# An antibody Fv against a DUF4286 family protein

The binder covers a helical surface on a DUF4286 family protein from a Chitinophagaceae bacterium. Acidic side chains lie there beside tryptophans and aliphatic residues, while a neighbouring stretch offers small polar side chains and exposed backbone. All structures and outcomes here come from computer predictions of the interface, with nothing measured.

Target sequence: MIVYNITMQVSWAVHVAWRQWLADEYLPAILATGLFTHYQLVRVMEVDEEEGATYAMQLYSSDIQTFREFRNSHLPGLQNIERNLWGDNVFSFNSLMEVIN

Starting design: VH: DVQLKQSGSSLVQPSQSLSVTCTVSGFSLTSHYVHWVRQSPGKGLEWLGVILLKRLAGYNAAFISRLSITKDNSKSQVFFKMNSLQARDTAIYYCARPLRPKLPWDPLAYWGQGTSVTVSS VL: DIQVTQTPSSLSASLGGKVTITCKTSQDIYKNLAWYQHKPGKGPRLLIHYASNLEPGIPSRFSGSGSGRDYSFSISNLEPEDIATYYCLQFLIDLTFGGGTKLEIK

In silico complex, binder last:
């Protein structure tokens, strides 16, 4: 089981609109690929929130090959939409992890 | 039955604006994206932009300064507006829907009938 | 931007013959390529998606193949109704059409 974690730092200026877009468009598009079995969306607590909020989206893929299909065939277009809509108001970074237990 | 119906042909003076309405049926604008494409005599098919499931839009960089795509989900209508038209903008303008729901980048499977736009010299 | 180079720009072929059209992309698009038929007075018609998947109702004499940066489209047993302009479309990042191929049957 593979976990693709996306951490997103979102400025307060766009926070409401970004939350709506994430729920209504971004996450549905990711899930419509059929390449993830489940997900968690969490808000990161006990961090500096003066500039905005921090969220993490954890996407669970059955194996590394399934994740690589998402990364190669879907992620570039999704990141392009995100960058065009939000620019410097959203900063993201990600990690790829394996479930140990 | 999926249909996209566009407003009719336009004759436009140079530097004026074009407005085209695409009225959709057989699907919801809350579940499917709508794209705009034009076909010009010299360039063939050219992607212009997409209206997202809410009210945000994505645009081809070459057109972003003069293009506005909006919609009304309750009326099943998408509105295309392009400003500052010149002779090179003479084309047939299409609205089109991707094959699958919820995917913004997917092959365009359902097309409007086209709106012929002529920019007079 | 992903550049799409479609060749040839025009073709002339005989009834019952076979033609092949090529699209090359500036980067790997992982089979995110579609083929369209466009006739005057109508919207483009989707023939093939994901490089090789024939759409419902499209005759089996149409075919597509390829991967990476190199894709091919073929029509066998050419019929008069195949007179059209054909386009490829990359749909990995934005949408980019190839330049088109005008097909004539002599």
């Amino acid at each position: 089981m593979i976990v693709y974690n996306i951490t997103m730092q979102v400025s307060w200026a766009v926070h409401v609109a970004w939350r709506q877009w994430l729920a209504d468009e971004y996450l549905p598009a990711i899930l419509a690929t059929g390449l993830f079995t489940h997900y968690q969306l969490v808000r990161v607590m006990e961090v500096d929130e003066e500039e905005g909020a921090t969220y993490a989206m954890q996407l669970y893929s059955s194996d590394i090959q399934t994740f690589r299909e998402f990364r190669n065939s879907h992620l570039p277009g999704l990141q392009n939409i995100e960058r065009n809509l939000w620019g410097d108001n959203v900063f993201s970074f990600n990690s790829l992890m394996e479930v140990i237990n | 039955d999926v249909q996209l119906k566009q407003s009719g042909s336009s004759l436009v003076q140079p530097s004026q604006s074009l407005s085209v309405t695409c009225t959709v049926s057989g699907f919801s604008l809350t579940s499917h994206y709508v794209h705009w494409v034009r076909q010009s005599p010299g360039k063939g098919l050219e992607w212009l932009g997409v209206i997202l499931l809410k009210r945000l839009a994505g645009y081809n960089a070459a057109f972003i300064s003069r293009l506005s795509i909006t919609k009304d989900n309750s009326k099943s209508q998408v509105f295309f507006k392009m400003n500052s038209l010149q002779a090179r903008d003479t084309a047939i303008y299409y609205c089109a829907r991707p094959l699958r729901p919820k995917l913004p980048w997917d092959p365009l499977a359902y097309w409007g009938q086209g709106t012929s736009v002529t920019v007079s010299s | 931007d992903i550049q799409v180079t479609q060749t040839p720009s025009s073709l002339s072929a005989s009834l019952g013959g076979k033609v092949t059209i090529t699209c090359k992309t500036s980067q790997d698009i992982y089979k995110n390529l579609a083929w369209y038929q466009h006739k005057p007075g109508k919207g483009p018609r989707l023939l093939i998606h994901y490089a090789s998947n024939l759409e419902p109702g499209i005759p089996s004499r149409f075919s597509g193949s390829g991967s990476g940066r190199d894709y091919s489209f073929s029509i066998s047993n050419l019929e008069p109704e195949d007179i059209a302009t054909y386009y490829c479309l990359q749909f990995l990042i934005d949408l980019t059409f190839g330049g088109g191929t005008k097909l004539e049957i002599k």

Numbering runs sequentially along each chain and follows no antibody scheme. Binder residues are marked heavy or light, and all others belong to the target. Each variant is made from, and compared with, the best design so far, called the working design.

## The light-chain edge and CDR-H2

What happens with light Tyr30→Gln, which replaces a CDR-L1 ring resting against target Asn72? The predicted effect is negative, so the tyrosine stays. Glutamine still reaches Asn72, but CDR-L3 changes its hold: light Ile93 leaves Pro76 and gains a backbone hydrogen bond to Asn80, while light Asp94 loses its bond to Asn80. The cost may lie in this rearrangement.

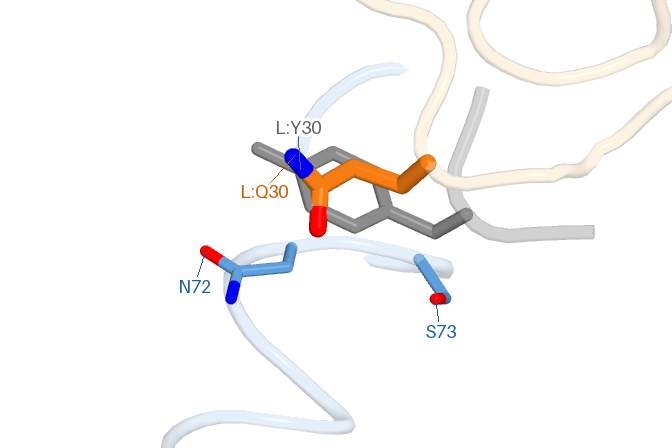
Light Tyr30→Gln beside target Asn72 and Ser73, with the old side chain gray, the new one orange and the target's residues blue. In every panel, a dashed line is a polar contact in that particular model; the text counts only contacts that most of the models share.

Heavy Leu56 in CDR-H2 lies against target Leu85 and Trp86, and light Asp94 hydrogen-bonds to Asn80. How does a variant with heavy Leu56→Glu and light Asp94→Asn fare? Its predicted effect is positive, and both swaps enter the working design. The glutamate keeps only Leu85, the asparagine just grazes Asn80, and heavy Tyr33 now leans on Glu25. These contacts do not readily explain the gain, and neither swap can be credited alone.

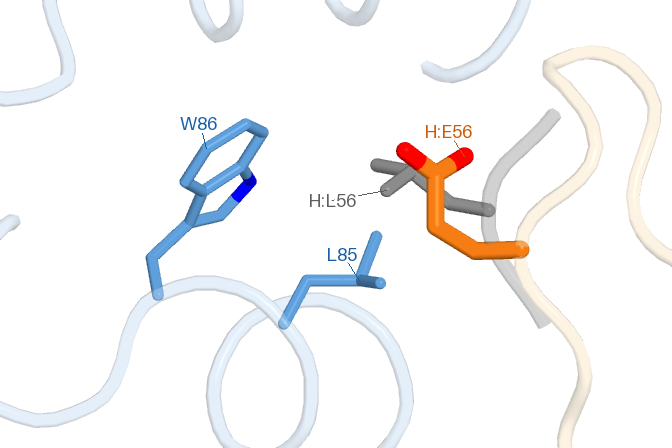
Heavy Leu56→Glu near target Leu85 and Trp86.

What does heavy Glu56→Trp do, given that the glutamate touches only target Leu85? It has a positive predicted effect and is carried forward. The indole spreads across Ala17, Trp21, Glu25, Leu85 and Trp86, although heavy Tyr33 stops leaning on Glu25 and heavy Leu52 leaves Leu85. A broad ring probably suits this largely hydrophobic patch by burying more of it.

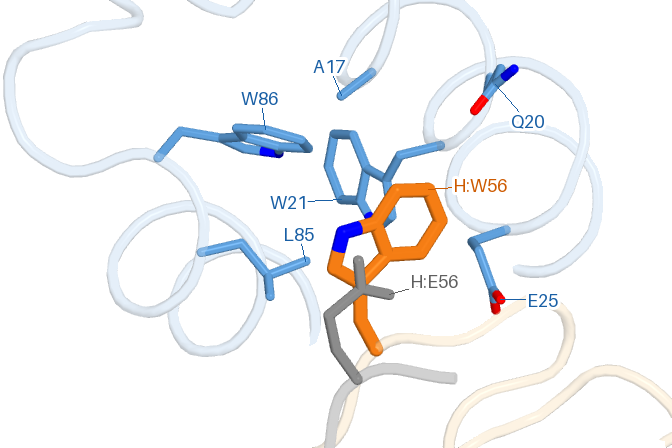
Heavy Glu56→Trp among target Ala17, Gln20, Trp21, Glu25, Leu85 and Trp86.

And heavy Trp56→Gly, which takes the side chain off that patch? Here the predicted effect is negative, and tryptophan remains. Glycine makes no lasting contact with the target, and heavy Pro104 also loses Leu78. The likely cause is the loss of surface that the ring had buried.

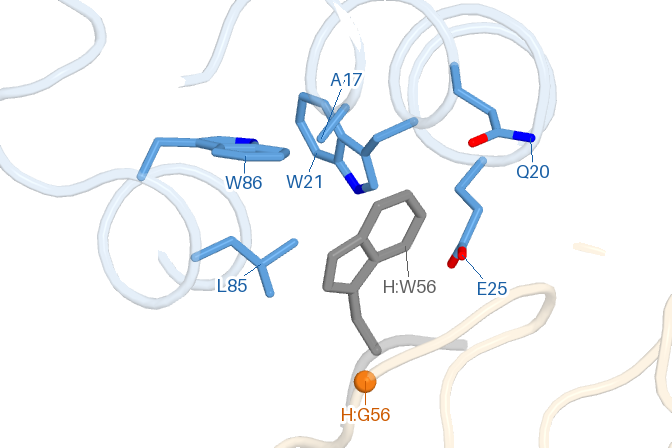
Heavy Trp56→Gly with target Trp21, Glu25, Leu85 and their neighbours.

## CDR-L3 and CDR-H3

Light Leu92 sits against target Ser73 and Pro76. What follows from light Leu92→Phe? The predicted effect is strongly negative, so leucine is kept. The ring touches Asn72 and Pro76, with a hydrogen bond from its backbone to that of Gly77. Heavy Leu52 gains Glu25, but heavy Lys102 loses Pro28, heavy Pro104 loses Leu78, and light Asn94 loses a hydrogen bond it makes to Asn80 in the working design. Such scattered changes suggest that the bulkier residue shifts how the whole Fv sits.

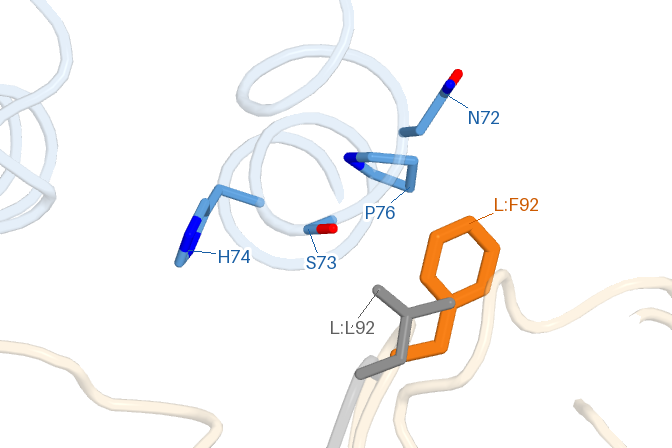
Light Leu92→Phe beside target Asn72, Ser73, His74 and Pro76.

How does the interface respond to heavy Lys102→Gly, where the CDR-H3 lysine rests on target Pro28? The swap is positive in its predicted effect and joins the working design. Glycine only brushes Ala29 and Ala32, but next door heavy Leu103 gains Thr33 and His74, and heavy Leu52 gains Glu25. Meanwhile heavy Tyr33 loses its hydrogen bond to Glu25, heavy Leu53 its packing there, and heavy Pro104 its contact with Leu78. Glycine may free the loop to seat its hydrophobic neighbour more closely.

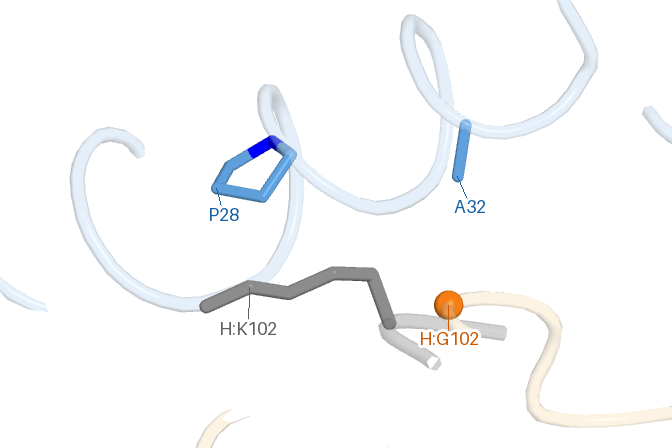
Heavy Lys102→Gly near target Pro28 and Ala32.

## Around target Glu25 and Ser73

Heavy Tyr33 in CDR-H1 now only skims Glu25 and Ala29, heavy Leu53 bonds to Glu25 through its backbone, and light Asn32 both touches and hydrogen-bonds to Ser73. What comes of combining heavy Tyr33→Phe, heavy Leu53→Phe and light Asn32→Ser? A large negative effect is predicted, and none is kept. Heavy Phe33 has no stable contact, heavy Phe53 lies over Asp24, Glu25 and Pro28, and light Ser32 hardly reaches Ser73. Heavy Trp56 also loses a contact with Gln20, and light Leu92 its backbone bond to Gly77. Lost hydrogen bonds plausibly outweigh the added packing.

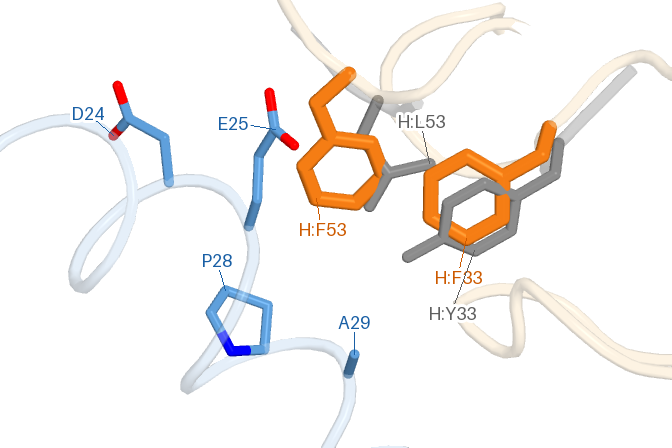
Heavy Leu53→Phe and heavy Tyr33→Phe with target Asp24, Glu25, Pro28 and Ala29.

What about heavy Leu53→Lys alone, at the residue whose backbone bonds to Glu25? The predicted effect is negative, leaving leucine in place. The backbone bond survives, but lysine forms no salt bridge with the nearby acids, and heavy Leu103 loses His74. The added charge seems to find no partner.

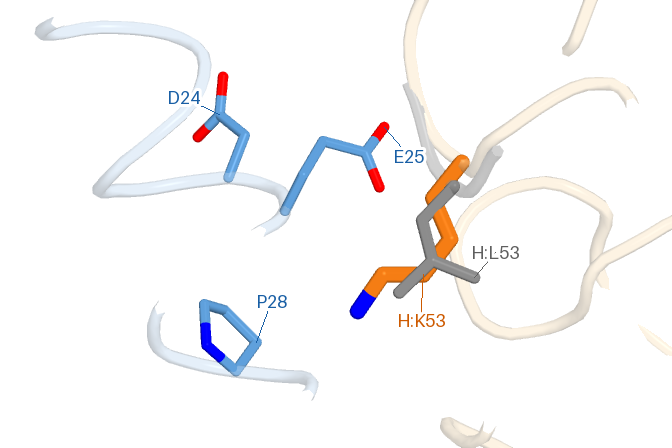
Heavy Leu53→Lys near target Asp24, Glu25 and Pro28.

Heavy Trp105 covers target Gly77 and Ile81 and hydrogen-bonds to the Gly77 backbone. What if heavy Trp105→Asn is joined by heavy Tyr33→Leu, near Glu25 and Ala29, and light Asn32→Arg, at the Ser73 contact? The variant is dropped, with a strongly negative predicted effect. It cannot be placed reliably on the target, so its contacts are unknown. Removing an indole that supplies both packing and a hydrogen bond is a plausible cause, but the other swaps may contribute.

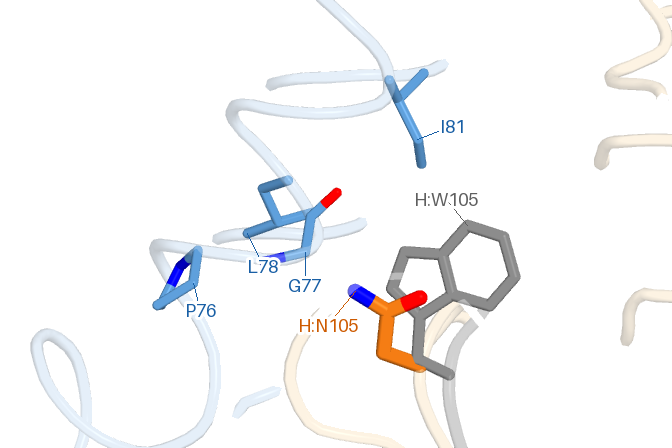
Heavy Trp105→Asn, laid onto the earlier design's pose, with target Pro76, Gly77, Leu78 and Ile81.

How do heavy Leu53→Val, light Tyr30→Gly and light Leu92→Ile perform together, replacing residues that meet Glu25, Asn72, and the Ser73, Pro76 and Gly77 site respectively? Their predicted effect is strongly negative, and the working design stands. Valine and isoleucine preserve the old contacts, and light Asn32 gains a bond to the Ser73 backbone, but light Gly30 lets go of Asn72. That loss may matter, as may the fit of the β-branched side chains; this variant cannot separate them.

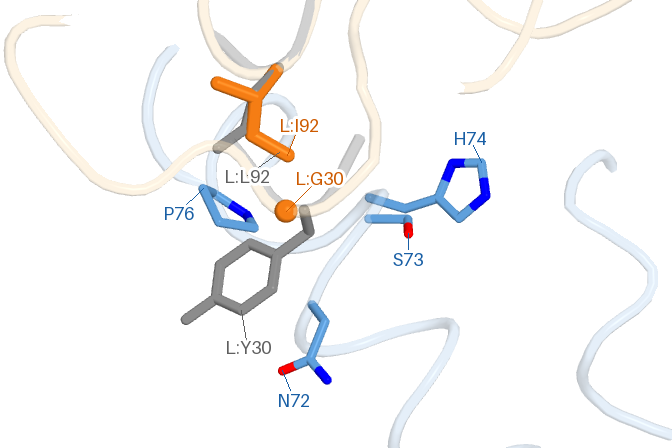
Light Leu92→Ile and light Tyr30→Gly beside target Asn72, Ser73, His74 and Pro76.

Heavy Leu52 presses on Glu25, heavy Tyr33 skims Glu25 and Ala29, and heavy Gly102 brushes Ala29 and Ala32. Where do heavy Tyr33→Glu, heavy Leu52→Ile and heavy Gly102→Val lead? They give a large negative predicted effect and are discarded. No dependable binding arrangement emerges. Repulsion from Glu25 or a stiffer CDR-H3 could be responsible, though both are conjecture.

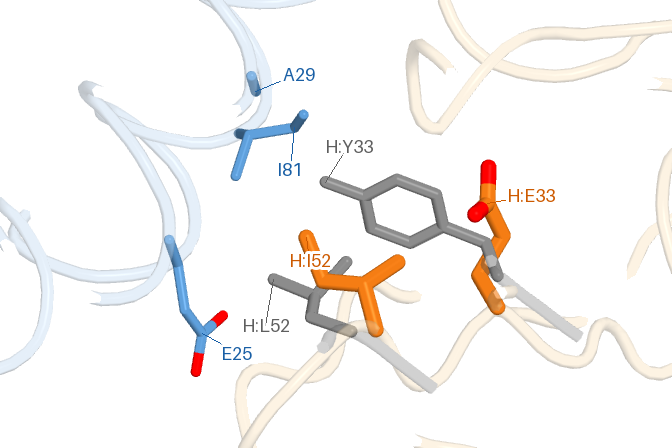
Heavy Leu52→Ile and heavy Tyr33→Glu with target Glu25, Ala29 and Ile81.

What does heavy Tyr33→Arg make of the tyrosine's faint contact with Glu25 and Ala29? The effect is predicted to be negative, so tyrosine stays. Arginine forms a salt bridge with Glu25 and heavy Pro104 regains Leu78, but light Leu92 loses its backbone bond to Gly77. The new ion pair may not repay that loss and the cost of stripping water from the charges.

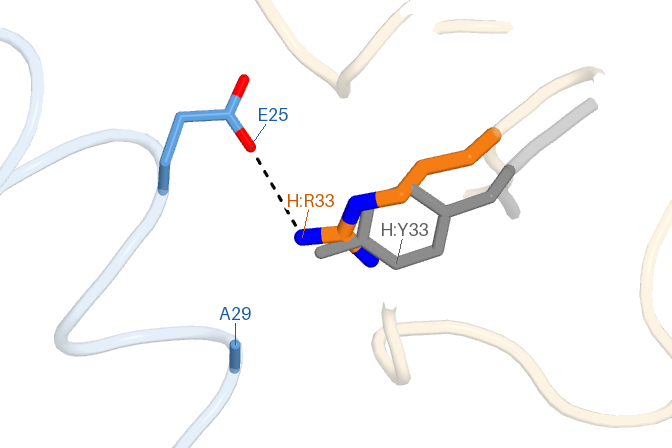
Heavy Tyr33→Arg near target Glu25 and Ala29.

## The hydrophobic contacts and their polar rim

In the working design, heavy Trp56 lies on Gln20, Trp21, Glu25 and Leu85. How does heavy Trp56→Lys compare? Its predicted effect is strongly negative, and the ring is retained. Lysine holds only Leu85. Although heavy Leu53 gains packing on Glu25, hydrogen bonds from heavy Arg55 to Gln20 and light Asn94 to Asn80 disappear, as does the contact of heavy Leu103 with His74. A thin, charged chain probably covers this patch poorly.

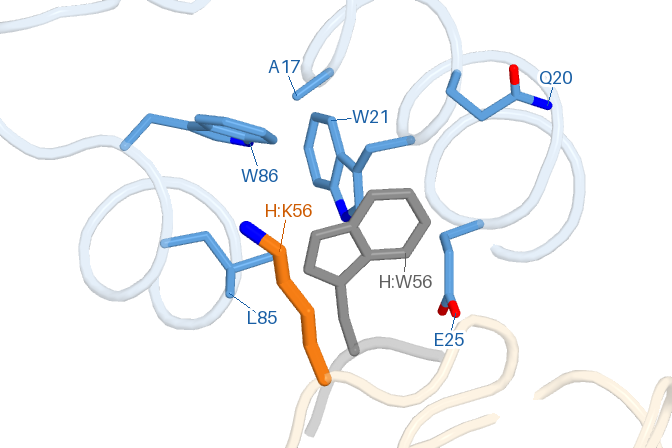
Heavy Trp56→Lys with target Gln20, Trp21, Glu25, Leu85 and their neighbours.

Heavy Leu103 touches Ala32, Thr33 and His74. What results from heavy Leu103→Ala together with heavy Trp56→Leu, on the Trp21 patch, and light Leu92→His, at Ser73, Pro76 and Gly77? The prediction is a large negative effect, and all three are set aside. The model gives no trustworthy placement. Reducing hydrophobic surface at several sites at once may leave too little to hold the Fv.

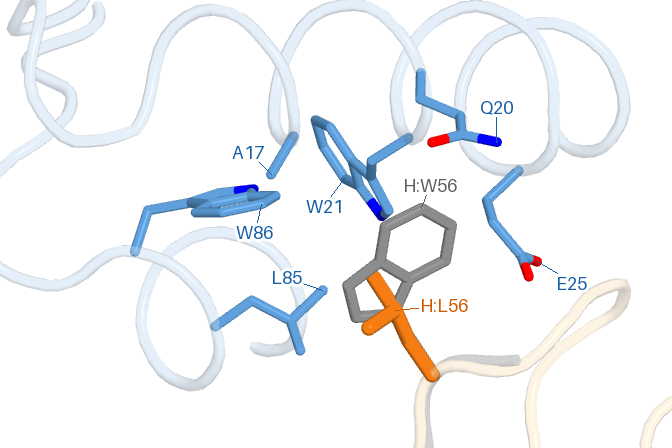
Heavy Trp56→Leu with target Trp21, Glu25, Leu85 and their neighbours.

Light Ile93 rests on Pro76 and Asn80, light Asn94 hydrogen-bonds to Asn80, and heavy Tyr33 still skims Glu25 and Ala29. What is the effect of heavy Tyr33→Ile, light Ile93→Tyr and light Asn94→Asp? It is predicted to be strongly negative, so the working design is unchanged. The complex is too uncertain for contacts to explain this. Crowding by the new tyrosine is one possibility, while the aspartate was accommodated in the starting design.

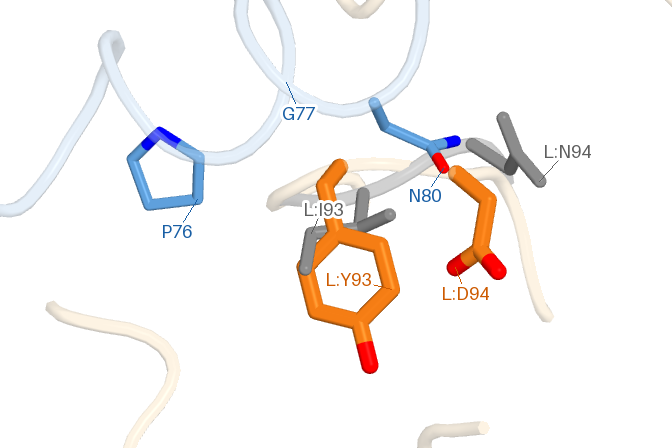
Light Ile93→Tyr and light Asn94→Asp beside target Pro76, Gly77 and Asn80.

Heavy Leu103 meets Ala32, Thr33 and His74, heavy Pro104 meets Ile81, and light Tyr30 meets Asn72. How does a variant with heavy Leu103→Ile, heavy Pro104→Ile and light Tyr30→Asn turn out? The predicted effect is positive, and all three swaps are adopted. Each new residue keeps its predecessor's partners, and light Asn30 adds a hydrogen bond to Ser73. That bond or a closer fit of CDR-H3 could account for the gain, but no swap is tested alone.

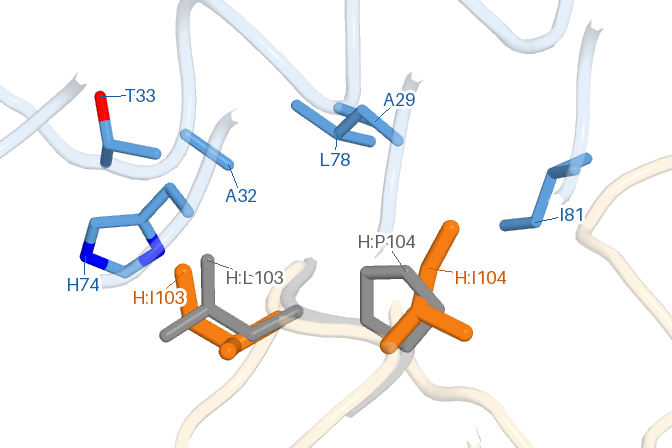
Heavy Leu103→Ile and heavy Pro104→Ile with target Ala32, Thr33, His74, Ile81 and their neighbours.

## The whole interface

This variant is the best design overall, with a confidently modelled interface and predicted binding far better than at the start. It carries heavy Trp56, Gly102, Ile103 and Ile104, and light Asn30 and Asn94.

Final design: VH: DVQLKQSGSSLVQPSQSLSVTCTVSGFSLTSHYVHWVRQSPGKGLEWLGVILLKRWAGYNAAFISRLSITKDNSKSQVFFKMNSLQARDTAIYYCARPLRPGIIWDPLAYWGQGTSVTVSS VL: DIQVTQTPSSLSASLGGKVTITCKTSQDINKNLAWYQHKPGKGPRLLIHYASNLEPGIPSRFSGSGSGRDYSFSISNLEPEDIATYYCLQFLINLTFGGGTKLEIK

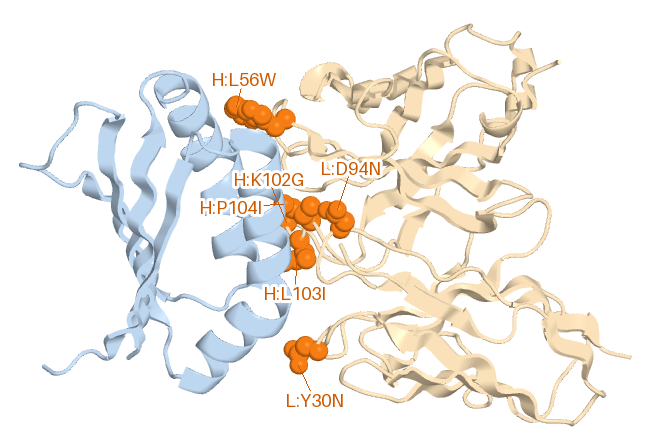
The final complex, with the target pale blue, the binder pale orange and side chains that differ from the start as orange spheres.

On the heavy chain, the predictions favor tryptophan at 56 over target Trp21 and Leu85, and glycine at 102; both gains come from single swaps. The favored design also has aliphatic residues at heavy 103 and 104 against Ala32, Thr33, His74 and Ile81, and keeps heavy Trp105 over Gly77. The backbones of heavy Leu53 and Lys54 hold Glu25, and heavy Arg55 bonds to Gln20.

On the light chain, the predictions favor a design with short amides at 30, 32 and 94, hydrogen-bonding to Ser73 and Asn80, and with light Leu92 and Ile93 around Pro76. They disfavor phenylalanine at light 92, glutamine at light 30, glycine or lysine at heavy 56, and added positive charge at heavy 33 or 53, even though target Glu25 is close by.